# Mutations in an antibody Fv designed against a BrnT family toxin

The target was a bacterial BrnT family toxin, with the sequence: MNNKNKFEWDENKRQSNIDKHGIDFEDAIQIFEDRMRVEAPSSQKGEERYITFGVVNEVVLAVVYTNRNNVKRIISARVAHENERRIYYFQE

The starting antibody Fv, numbered sequentially along each chain, was: VH: EVQLVQSGAEVKKPGESLRISCKGSGYTSTDYYIEWVRQMPGKGLEWMGDIDFEDSKTNYSPSFQGHVTISADKSISTAYLQWSSLKASDTAMYYCARGDIEEGYHSEYWGQGTLVTVSS VL: DIVMTQTPLSLPVTPGEPASISCKSSQSLTKSPRQLSALTWYLQKPGQSPQLLIYWGSIRASGVPDRFSGSGSGTDFTLKISRVEAEDVGVYYCQNNSFSTATFGQGTKLEIK

Computed backbone of the complex, before any changes:
């Protein structure tokens, strides 16, 4: 079970993300331990969404999430594109 | 390959109703949005609003709230822009555009545009 | 609403020369030190639909040549073309992708002189 006080997700979205990208949300949440992660905003109708770029198991991932009542709701996780990886590695 | 194909040009009179469409192909998920953008003759781009295809929730620019309706039919991957009563000032090119939510909220794919002419 | 202001509105350039377009927002698009900005650049070539160039202020979209670059943070953003080519003519737009509205700048028309 995930960290119920920190993270949540829709179980069907977790399964479809594994099918589509080969990435389990249970593993993807390690991205928030990366102190060098880079965030970008994404817009949604009144609900703020973010995408964060960080390393999980030696791979730069892109994780989409929103904040709900101080809990991060994970929406998707994928491998970062080359240009996104360049932003992560060449910060500042 | 992702494509957005819009319905054909329209010539209408003030007060008439109209619905134009934006049909998508080449994608395998509903984790995307469609936005509508107006371009009046000789003018710049204006964001009108968007619709999330997952939950059908809409977002409108204050300038267009109550004047247009954005909707979707997920079964045929089609978004709509609709007026119940057209005005001459609605004469413009209308674009639909699509962004994948997994890629952020920026529109990578654009339709060819629908020219709407409203004149007496 | 967030107002986006582009300068210049008209930009005649000689082929092979650099070009620079400024976009200013009425409110900061950067919420924290490590956060990329909700700022997108599009190009509309003559007679065509807009096309995505840059997202999150600095990331080039797929297929965009590396002579295009975006930079900036807070309220001030810049699109640069290191060496203008004839195919770069058109109108360039910045857009904020804030959570409530997504407003465009007025556009910058780039022309070959």
């Amino acid at each position: 079970m995930n960290n119920k006080n920190k993270f949540e997700w829709d179980e069907n979205k977790r399964q479809s993300n594994i099918d589509k990208h080969g990435i389990d949300f249970e593993d993807a949440i390690q991205i928030f331990e990366d102190r060098m992660r880079v965030e970008a905003p994404s817009s949604q109708k009144g609900e703020e969404r973010y995408i964060t770029f960080g390393v999980v198991n030696e791979v730069v991932l892109a994780v989409v999430y929103t904040n709900r009542n101080n809990v991060k709701r994970i929406i998707s996780a994928r491998v970062a594109h080359e240009n996104e990886r360049r932003i992560y590695y060449f910060q500042e | 390959e992702v494509q957005l194909v819009q319905s054909g040009a329209e010539v209408k009179k003030p007060g008439e109703s109209l619905r134009i469409s934006c049909k998508g192909s080449g994608y395998t998920s509903t984790d995307y949005y469609i936005e509508w953008v107006r371009q009046m003759p000789g003018k710049g781009l204006e964001w009108m609003g968007d619709i999330d295809f997952e939950d059908s929730k809409t977002n409108y620019s204050p300038s267009f709230q109550g004047h247009v309706t954005i909707s979707a039919d997920k079964s045929i991957s089609t978004a709509y822009l609709q007026w119940s009563s057209l005005k001459a000032s609605d004469t413009a090119m209308y674009y639909c555009a699509r962004g994948d939510i997994e890629e952020g909220y920026h529109s990578e794919y654009w339709g060819q545009g629908t020219l709407v002419t409203v004149s007496s | 609403d967030i107002v986006m202001t582009q300068t210049p509105l008209s930009l005649p350039v000689t082929p092979g020369e650099p070009a620079s377009i400024s976009c200013k927002s009425s409110q900061s698009l950067t919420k924290s030190p490590r956060q990329l900005s909700a700022l997108t650049w599009y190009l509309q070539k003559p007679g065509q639909s807009p096309q995505l160039l840059i997202y999150w202020g600095s990331i080039r979209a797929s297929g965009v040549p590396d002579r295009f670059s975006g930079s900036g943070s807070g309220t001030d953003f810049t699109l640069k073309i290191s060496r203008v080519e004839a195919e770069d003519v058109g109108v360039y737009y910045c857009q904020n992708n804030s959570f409530s509205t997504a407003t465009f700048g007025q556009g910058t028309k780039l022309e070959i002189k």

Every structure and every effect on binding described here was computed rather than measured.

(1) The light-chain mutations Arg34→Asn/Phe99→Lys left computed binding about the same, so the starting Fv remained the working design. Arg34, in CDR-L1, had rested against target Met36 and hydrogen-bonded to target Gln91 and, backbone to backbone, to target Glu39. The shorter Asn only grazed target Val38 and Glu39. In CDR-L3, Lys99 was as marginal to target Gln44 as Phe had been. The arginine's contacts therefore appeared dispensable in this setting.

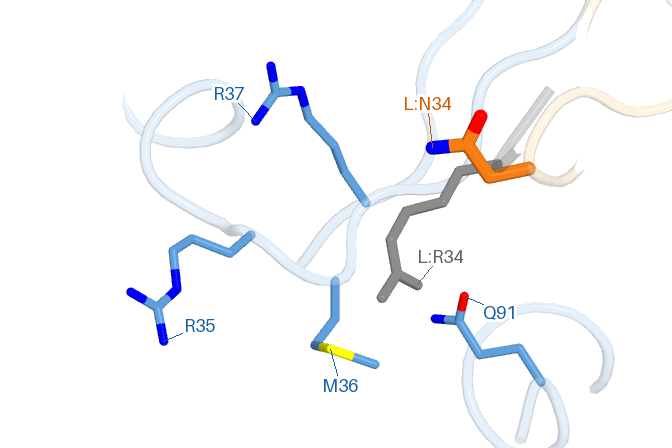
Light-chain Arg34→Asn beside target Arg35, Met36, Arg37 and Gln91, with the old side chain in gray, the new one in orange and target residues in blue. The close-ups each come from a single predicted structure, whose polar contacts are dashed; only those that persist from model to model count as bonds in the text.

(2) With heavy-chain Gly104→Ser and light-chain Leu36→Lys, computed binding went down sharply, and the variant was set aside. Leu36 had lain against target Val38, Ala40 and Ile87. Lys kept the first two and the backbone bond to target Glu39, but lost Ile87 and brought a charge to a nonpolar patch, a plausible source of the decline. Ser104, like Gly, scarcely reached target Ser42, although the salt bridge from heavy-chain Asp52 to target Arg49 also disappeared.

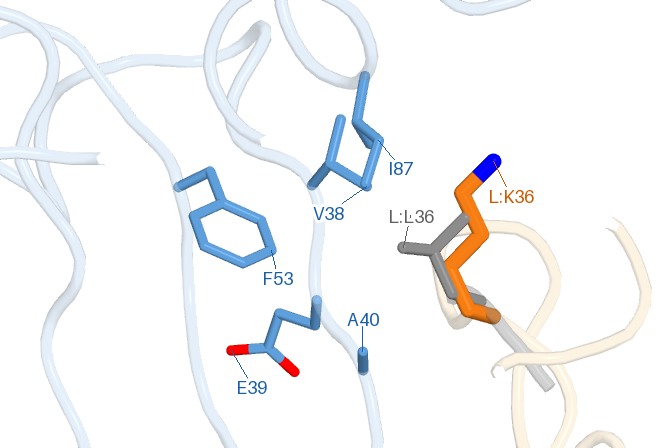
Light-chain Leu36→Lys with target Val38, Glu39, Ala40, Phe53 and Ile87.

(3) Heavy-chain Asp100→Arg/Ile101→Arg, in CDR-H3, brought computed binding down and was not kept. Neither residue at position 100 made a lasting contact. Ile101, however, had leaned on target Arg49, and its replacement put two positive charges close together. Salt bridges from heavy-chain Asp31, Asp52 and Glu102 to target Lys13, Arg49 and Lys20, respectively, were lost, suggesting that this basic surface was a poor match for a more positive loop.

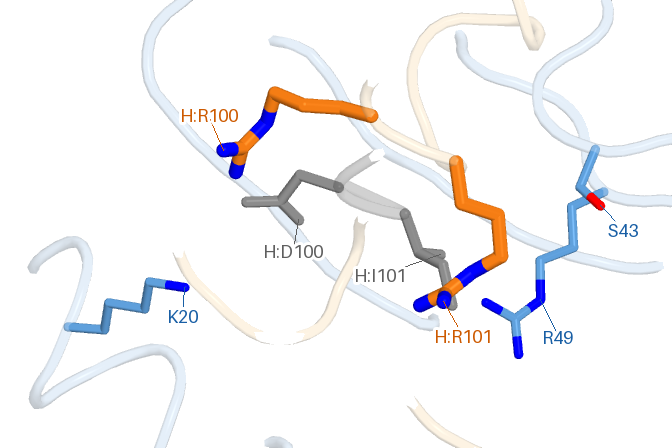
Heavy-chain Asp100→Arg/Ile101→Arg with target Lys20, Ser43 and Arg49.

(4) After heavy-chain Ser29→Gly/Tyr105→Gln, computed binding was essentially unchanged, and the working design stayed as it was. Ser29 in CDR-H1 had only brushed target Lys20, so Gly gave up little. Gln105 lay against target Ser42 and Ser43 as Tyr had, with a side-chain hydrogen bond to the Ser42 backbone replacing one made by the antibody's backbone. An aromatic ring did not seem necessary here.

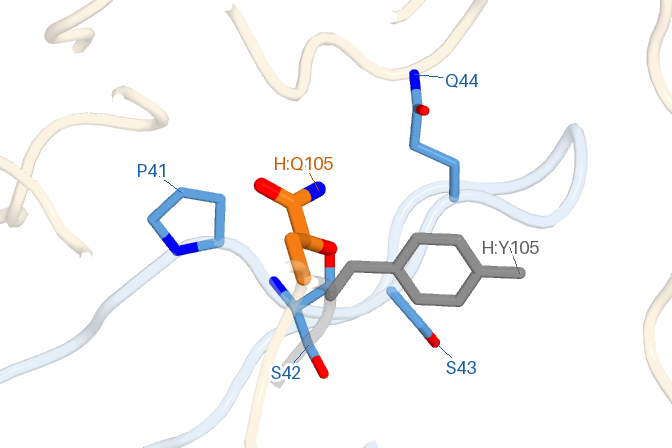
Heavy-chain Tyr105→Gln with target Pro41, Ser42, Ser43 and Gln44.

(5) Light-chain Leu36→Val/Tyr55→Gly sent computed binding steeply down and was discarded. Val kept the backbone bond to target Glu39 and the contact with Ala40, but no longer reached target Val38 or Ile87. Gly at framework position 55 removed the tyrosine's hydrogen bond to target Glu84. Either loss could have mattered, though both replacements of Leu36 had now given up Ile87, hinting that its reach counted as well as its nonpolar character.

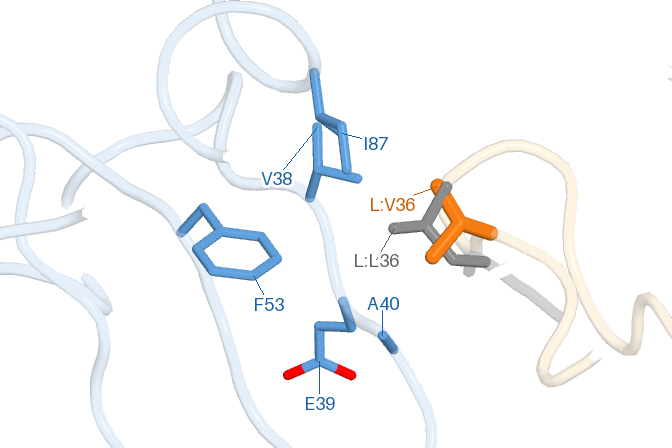
Light-chain Leu36→Val with target Val38, Glu39, Ala40, Phe53 and Ile87.

(6) For heavy-chain His106→Asp and light-chain Ala38→Ser, computed binding went up, and this variant became the working design. His106 in CDR-H3 had made no stable contact, whereas Asp106 hydrogen-bonded through its backbone to target Ser43. Ser38 in CDR-L1 touched target Pro41 more lightly than Ala had. Heavy-chain Tyr33 also settled against target Gln44, and the backbone of heavy-chain Glu103 bonded to target Arg78. Since the new bonds used backbone atoms, the gain may have come from better seating of the loops, but it could not be assigned to either mutation.

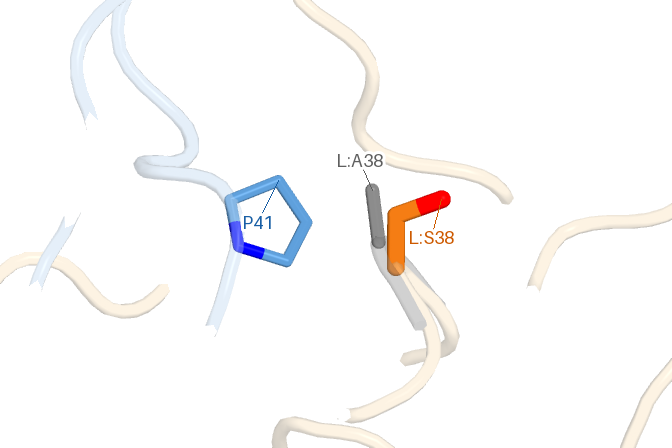
Light-chain Ala38→Ser with target Pro41.

(7) Heavy-chain Glu103→Gln and light-chain Gln35→Gly drove computed binding far down and were not retained. Glu103 had held target Arg78 through a salt bridge, packing and a backbone bond, and had hydrogen-bonded to target His81. The similarly sized but neutral Gln kept only the His81 bond, so the charge was probably valuable despite the nearby acidic target Glu84. Gly35 lost the contact with target Pro41, and neighbouring light-chain Arg34 lost its backbone bond to target Glu39, so a loosened CDR-L1 may have contributed.

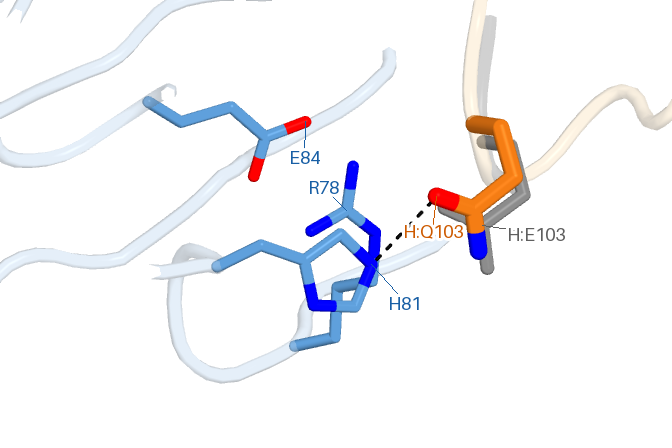
Heavy-chain Glu103→Gln with target Arg78, His81 and Glu84.

(8) When heavy-chain Glu103→Thr was paired with light-chain Phe99→Tyr, computed binding went down by a wide margin, leaving the working design in place. The short, uncharged Thr only skimmed target Ile51 and Arg78, again removing the salt bridge. In the working design, Phe99 by now lay against target Pro41, Glu48 and Tyr50, with a backbone bond to Gly46. Tyr kept that bond and Glu48 but exchanged Pro41 and Tyr50 for Glu47, perhaps because its hydroxyl preferred a more polar setting.

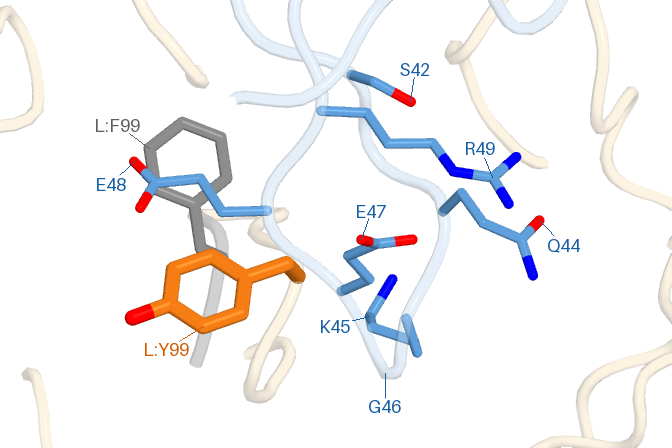
Light-chain Phe99→Tyr with target Ser42 and the stretch from Gln44 to Arg49.

(9) Light-chain Phe99→Gly/Thr101→Ser, both in CDR-L3, moved computed binding down and was dropped. Gly lost the ring's packing and the backbone bond to target Gly46, keeping only slight contact with target Lys45. Ser101 was as peripheral to Lys45 as Thr had been, making Phe99 the likelier cause. Its earlier replacement by Lys had been tolerated, but at that stage the ring had hardly engaged the target.

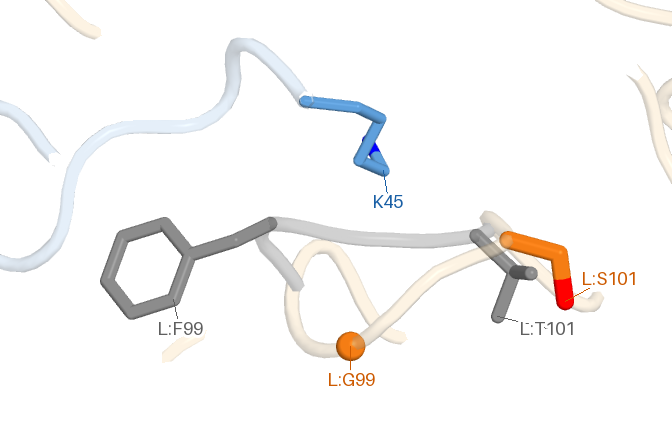
Light-chain Phe99→Gly/Thr101→Ser near target Lys45, with the old binder superimposed on the new pose.

(10) Computed binding went down with heavy-chain Asp106→Ser and light-chain Ser38→Asp, which were not adopted. Ser106 lost the backbone bond to target Ser43, while Asp38 formed its own bond to Ser43 and pressed against target Pro41. Farther away, heavy-chain Glu102 lost its salt bridge to target Lys20 and its hydrogen bond to His21. The new local contacts apparently did not compensate for the disturbance to CDR-H3.

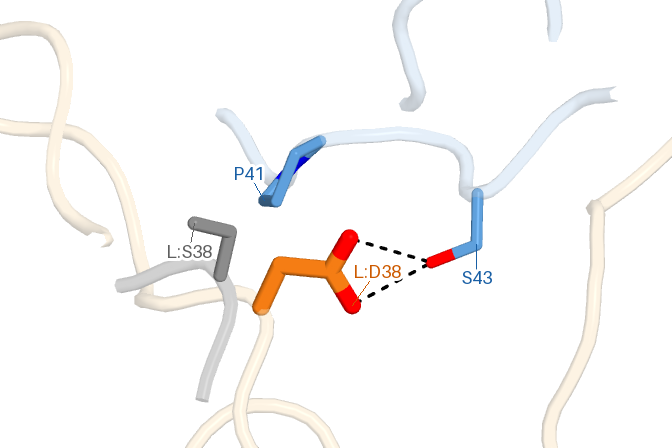
Light-chain Ser38→Asp with target Pro41 and Ser43.

(11) Heavy-chain Ile101→Leu with light-chain Thr101→Ile took computed binding down, and the working design was kept. Leu preserved the contact with target Gln44 and added target Arg49, while the light-chain Ile lost only a faint contact with target Lys45. These direct changes did not explain the result. A possible cause lay next door, where heavy-chain Glu102 gained a backbone bond to target Ser76 but lost its bonds to His21 and Arg78.

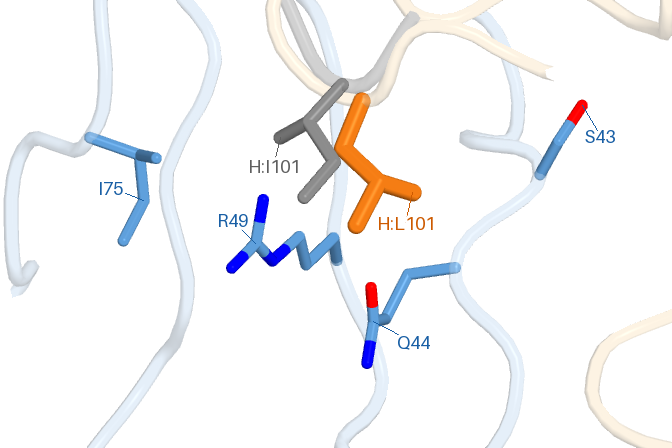
Heavy-chain Ile101→Leu with target Ser43, Gln44, Arg49 and Ile75.

(12) The combination of heavy-chain Tyr33→Asn and light-chain Ser100→Arg pushed computed binding down and was not carried forward. The Tyr33 ring in CDR-H1 had covered target Gln44, whereas the smaller Asn merely brushed target Lys45. Arg100 made little contact, grazing target Gly46, but adjacent light-chain Phe99 moved from target Pro41 and Tyr50 to Glu47. Reduced aromatic packing in both chains was a reasonable explanation.

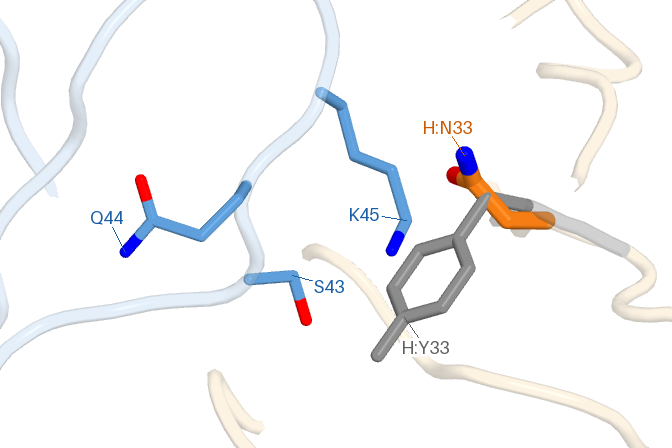
Heavy-chain Tyr33→Asn with target Ser43, Gln44 and Lys45.

(13) With heavy-chain Glu102→Val and light-chain Ser38→Met, computed binding went a long way down, and the variant was rejected. Glu102 had formed a salt bridge with target Lys20, bonded to His21 and Arg78, and rested on Ser76. Val, which has no polar side-chain atoms, contacted only target Val64. The bulkier Met38 lay against target Pro41, the antibody shifted on the target, and heavy-chain Glu103 lost its hydrogen bonds to target Arg78 and His81. Loss of an acidic anchor seemed likely to be involved, though Met could also have prompted the shift.

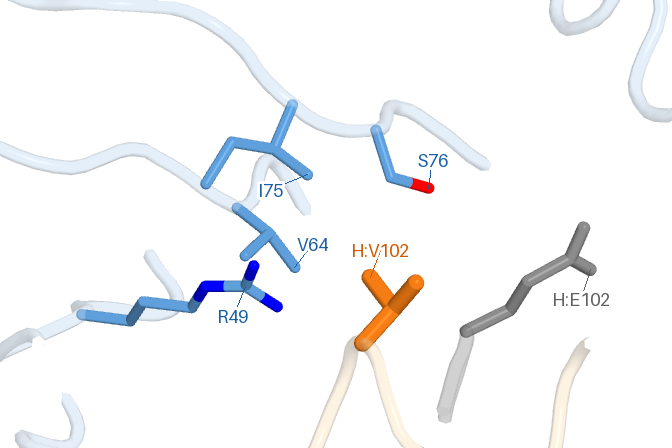
Heavy-chain Glu102→Val with target Arg49, Val64, Ile75 and Ser76, with the old binder superimposed on the new pose.

(14) Light-chain Ser58→Leu/Ser98→Glu made no appreciable difference to computed binding and did not replace the working design. In CDR-L2, Leu58 made fuller contact with target Ile87 than Ser had. In CDR-L3, Glu98 had no persistent partner, whereas Ser had lightly touched target Ser43 and Lys45. Extra packing on Ile87, already covered by light-chain Leu36 and Ile59, may have had little to add.

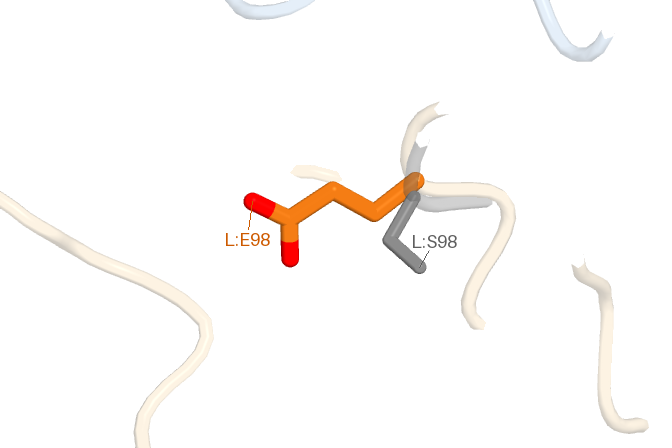
Light-chain Ser98→Glu, with no target residue near enough to be drawn.

(15) Heavy-chain Tyr33→Glu and light-chain Arg34→Tyr pulled computed binding sharply down and were set aside. Glu33 gave up the ring's packing on target Gln44 and formed no salt bridge with nearby Lys45. Tyr34 abandoned the arginine's contacts and lay against target Glu39, Ala40, Pro41 and Tyr50, while light-chain Phe99 lost Pro41 and Tyr50. Because Asn had been tolerated at position 34, competition between the two rings, together with the loss of Tyr33, seemed a better explanation than removal of the arginine.

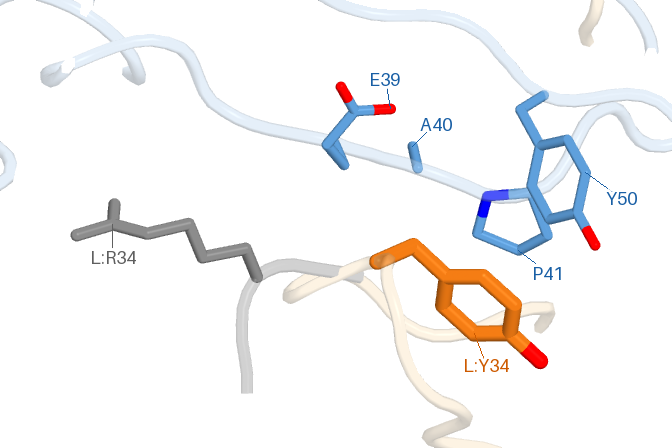
Light-chain Arg34→Tyr with target Glu39, Ala40, Pro41 and Tyr50, with the old binder superimposed on the new pose.

(16) With heavy-chain Tyr105→Phe and light-chain Asn97→Tyr, computed binding went up, making this the new working design. Asn97 in CDR-L3 had touched target Ser43 and bonded to Lys45. Tyr instead stretched along target Pro41, Ser42 and Ser43 and hydrogen-bonded to the Pro41 backbone, which light-chain Trp56 ceased to do. Tyr105 had by then been making only glancing contacts, whereas Phe105 bonded through its backbone to Ser43. Heavy-chain Tyr33 and Gly104 also gained bonds to Ser43, and heavy-chain Asp50 formed a salt bridge with Lys45. The pair appeared to close both chains around this target loop, although their contributions were not separated.

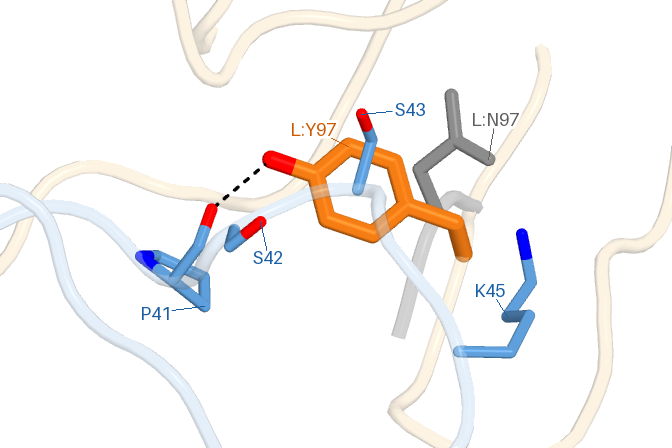
Light-chain Asn97→Tyr with target Pro41, Ser42, Ser43 and Lys45.

(17) Following heavy-chain Tyr33→Asp and light-chain Tyr97→His, computed binding went far down, so both tyrosines were retained. Asp33 bonded to target Gln44 but lost the packing on Ser43 and Gln44 and the bond to Ser43. The shorter His97 reached only Ser43, and light-chain Trp56 resumed its bond to the target Pro41 backbone. Heavy-chain Gly104 also released Ser43. Smaller polar residues seemed unable to replace rings that supplied both surface and hydrogen bonds.

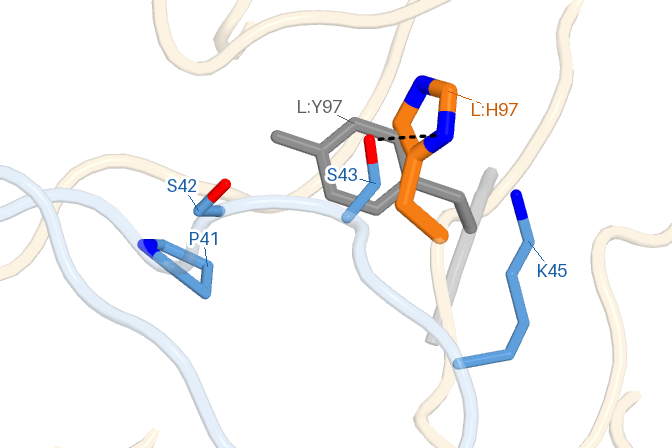
Light-chain Tyr97→His with target Pro41, Ser42, Ser43 and Lys45.

(18) Heavy-chain Gly104→Trp with light-chain Tyr97→Asn brought computed binding steeply down and was not kept. Gly104 had approached target Ser43 closely enough for backbone hydrogen bonding, which Trp replaced with packing alone. Asn97 lost the contacts along target Pro41 to Ser43 and scarcely touched Gln44, while heavy-chain Tyr33 lost its Ser43 bond and Gln44 packing. Reverting position 97 probably removed support, and the bulky indole may also have held the target loop away.

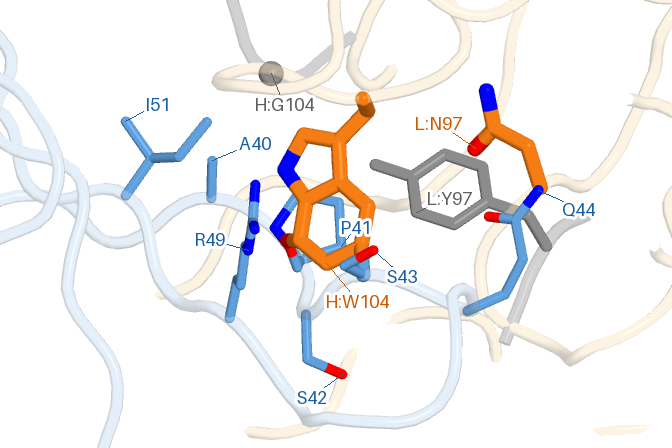
Heavy-chain Gly104→Trp and light-chain Tyr97→Asn with target Ala40 to Gln44, Arg49 and Ile51.

The best design overall was variant 16, carrying heavy-chain Tyr105→Phe/His106→Asp and light-chain Ala38→Ser/Asn97→Tyr. Its computed binding was far above that of the starting Fv, and its interface was predicted with confidence.

Its sequence was: VH: EVQLVQSGAEVKKPGESLRISCKGSGYTSTDYYIEWVRQMPGKGLEWMGDIDFEDSKTNYSPSFQGHVTISADKSISTAYLQWSSLKASDTAMYYCARGDIEEGFDSEYWGQGTLVTVSS VL: DIVMTQTPLSLPVTPGEPASISCKSSQSLTKSPRQLSSLTWYLQKPGQSPQLLIYWGSIRASGVPDRFSGSGSGTDFTLKISRVEAEDVGVYYCQNYSFSTATFGQGTKLEIK

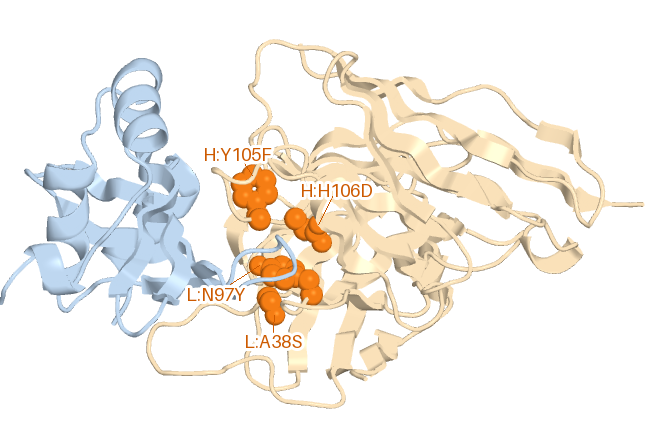
The whole final complex, with the target in pale blue, the binder in pale orange and side chains that differ from the start as orange spheres.

Because mutations came in pairs, the preferences of single positions remained inferences. On the target's basic surface, the predictions favored acidic side chains: heavy-chain Glu102 against target Lys20 and His21, and heavy-chain Glu103 against target Arg78 and His81, supported by heavy-chain Asp31 at target Lys13. On the nonpolar surface, they favored light-chain Leu36 spanning target Val38, Ala40 and Ile87. Light-chain Trp56, Ile59 and Tyr55 covered the adjoining surface, including target Ile51, Phe53 and Glu84, though only Tyr55 among these was varied.

Both gains involved the target loop around Ser43. There the predictions favored tyrosines at heavy-chain 33 and light-chain 97, glycine at heavy-chain 104, and a CDR-H3 backbone close enough to hydrogen-bond, as it was with heavy-chain Phe105 and Asp106. They also favored a small residue at light-chain 38, and light-chain Phe99 against target Pro41 and Tyr50. They disfavored neutralizing the CDR-H3 glutamates, placing positive charge beside target Arg49, shortening or charging light-chain Leu36, and removing or crowding the rings around the loop. Added contacts did not raise predicted binding when these anchors were disturbed.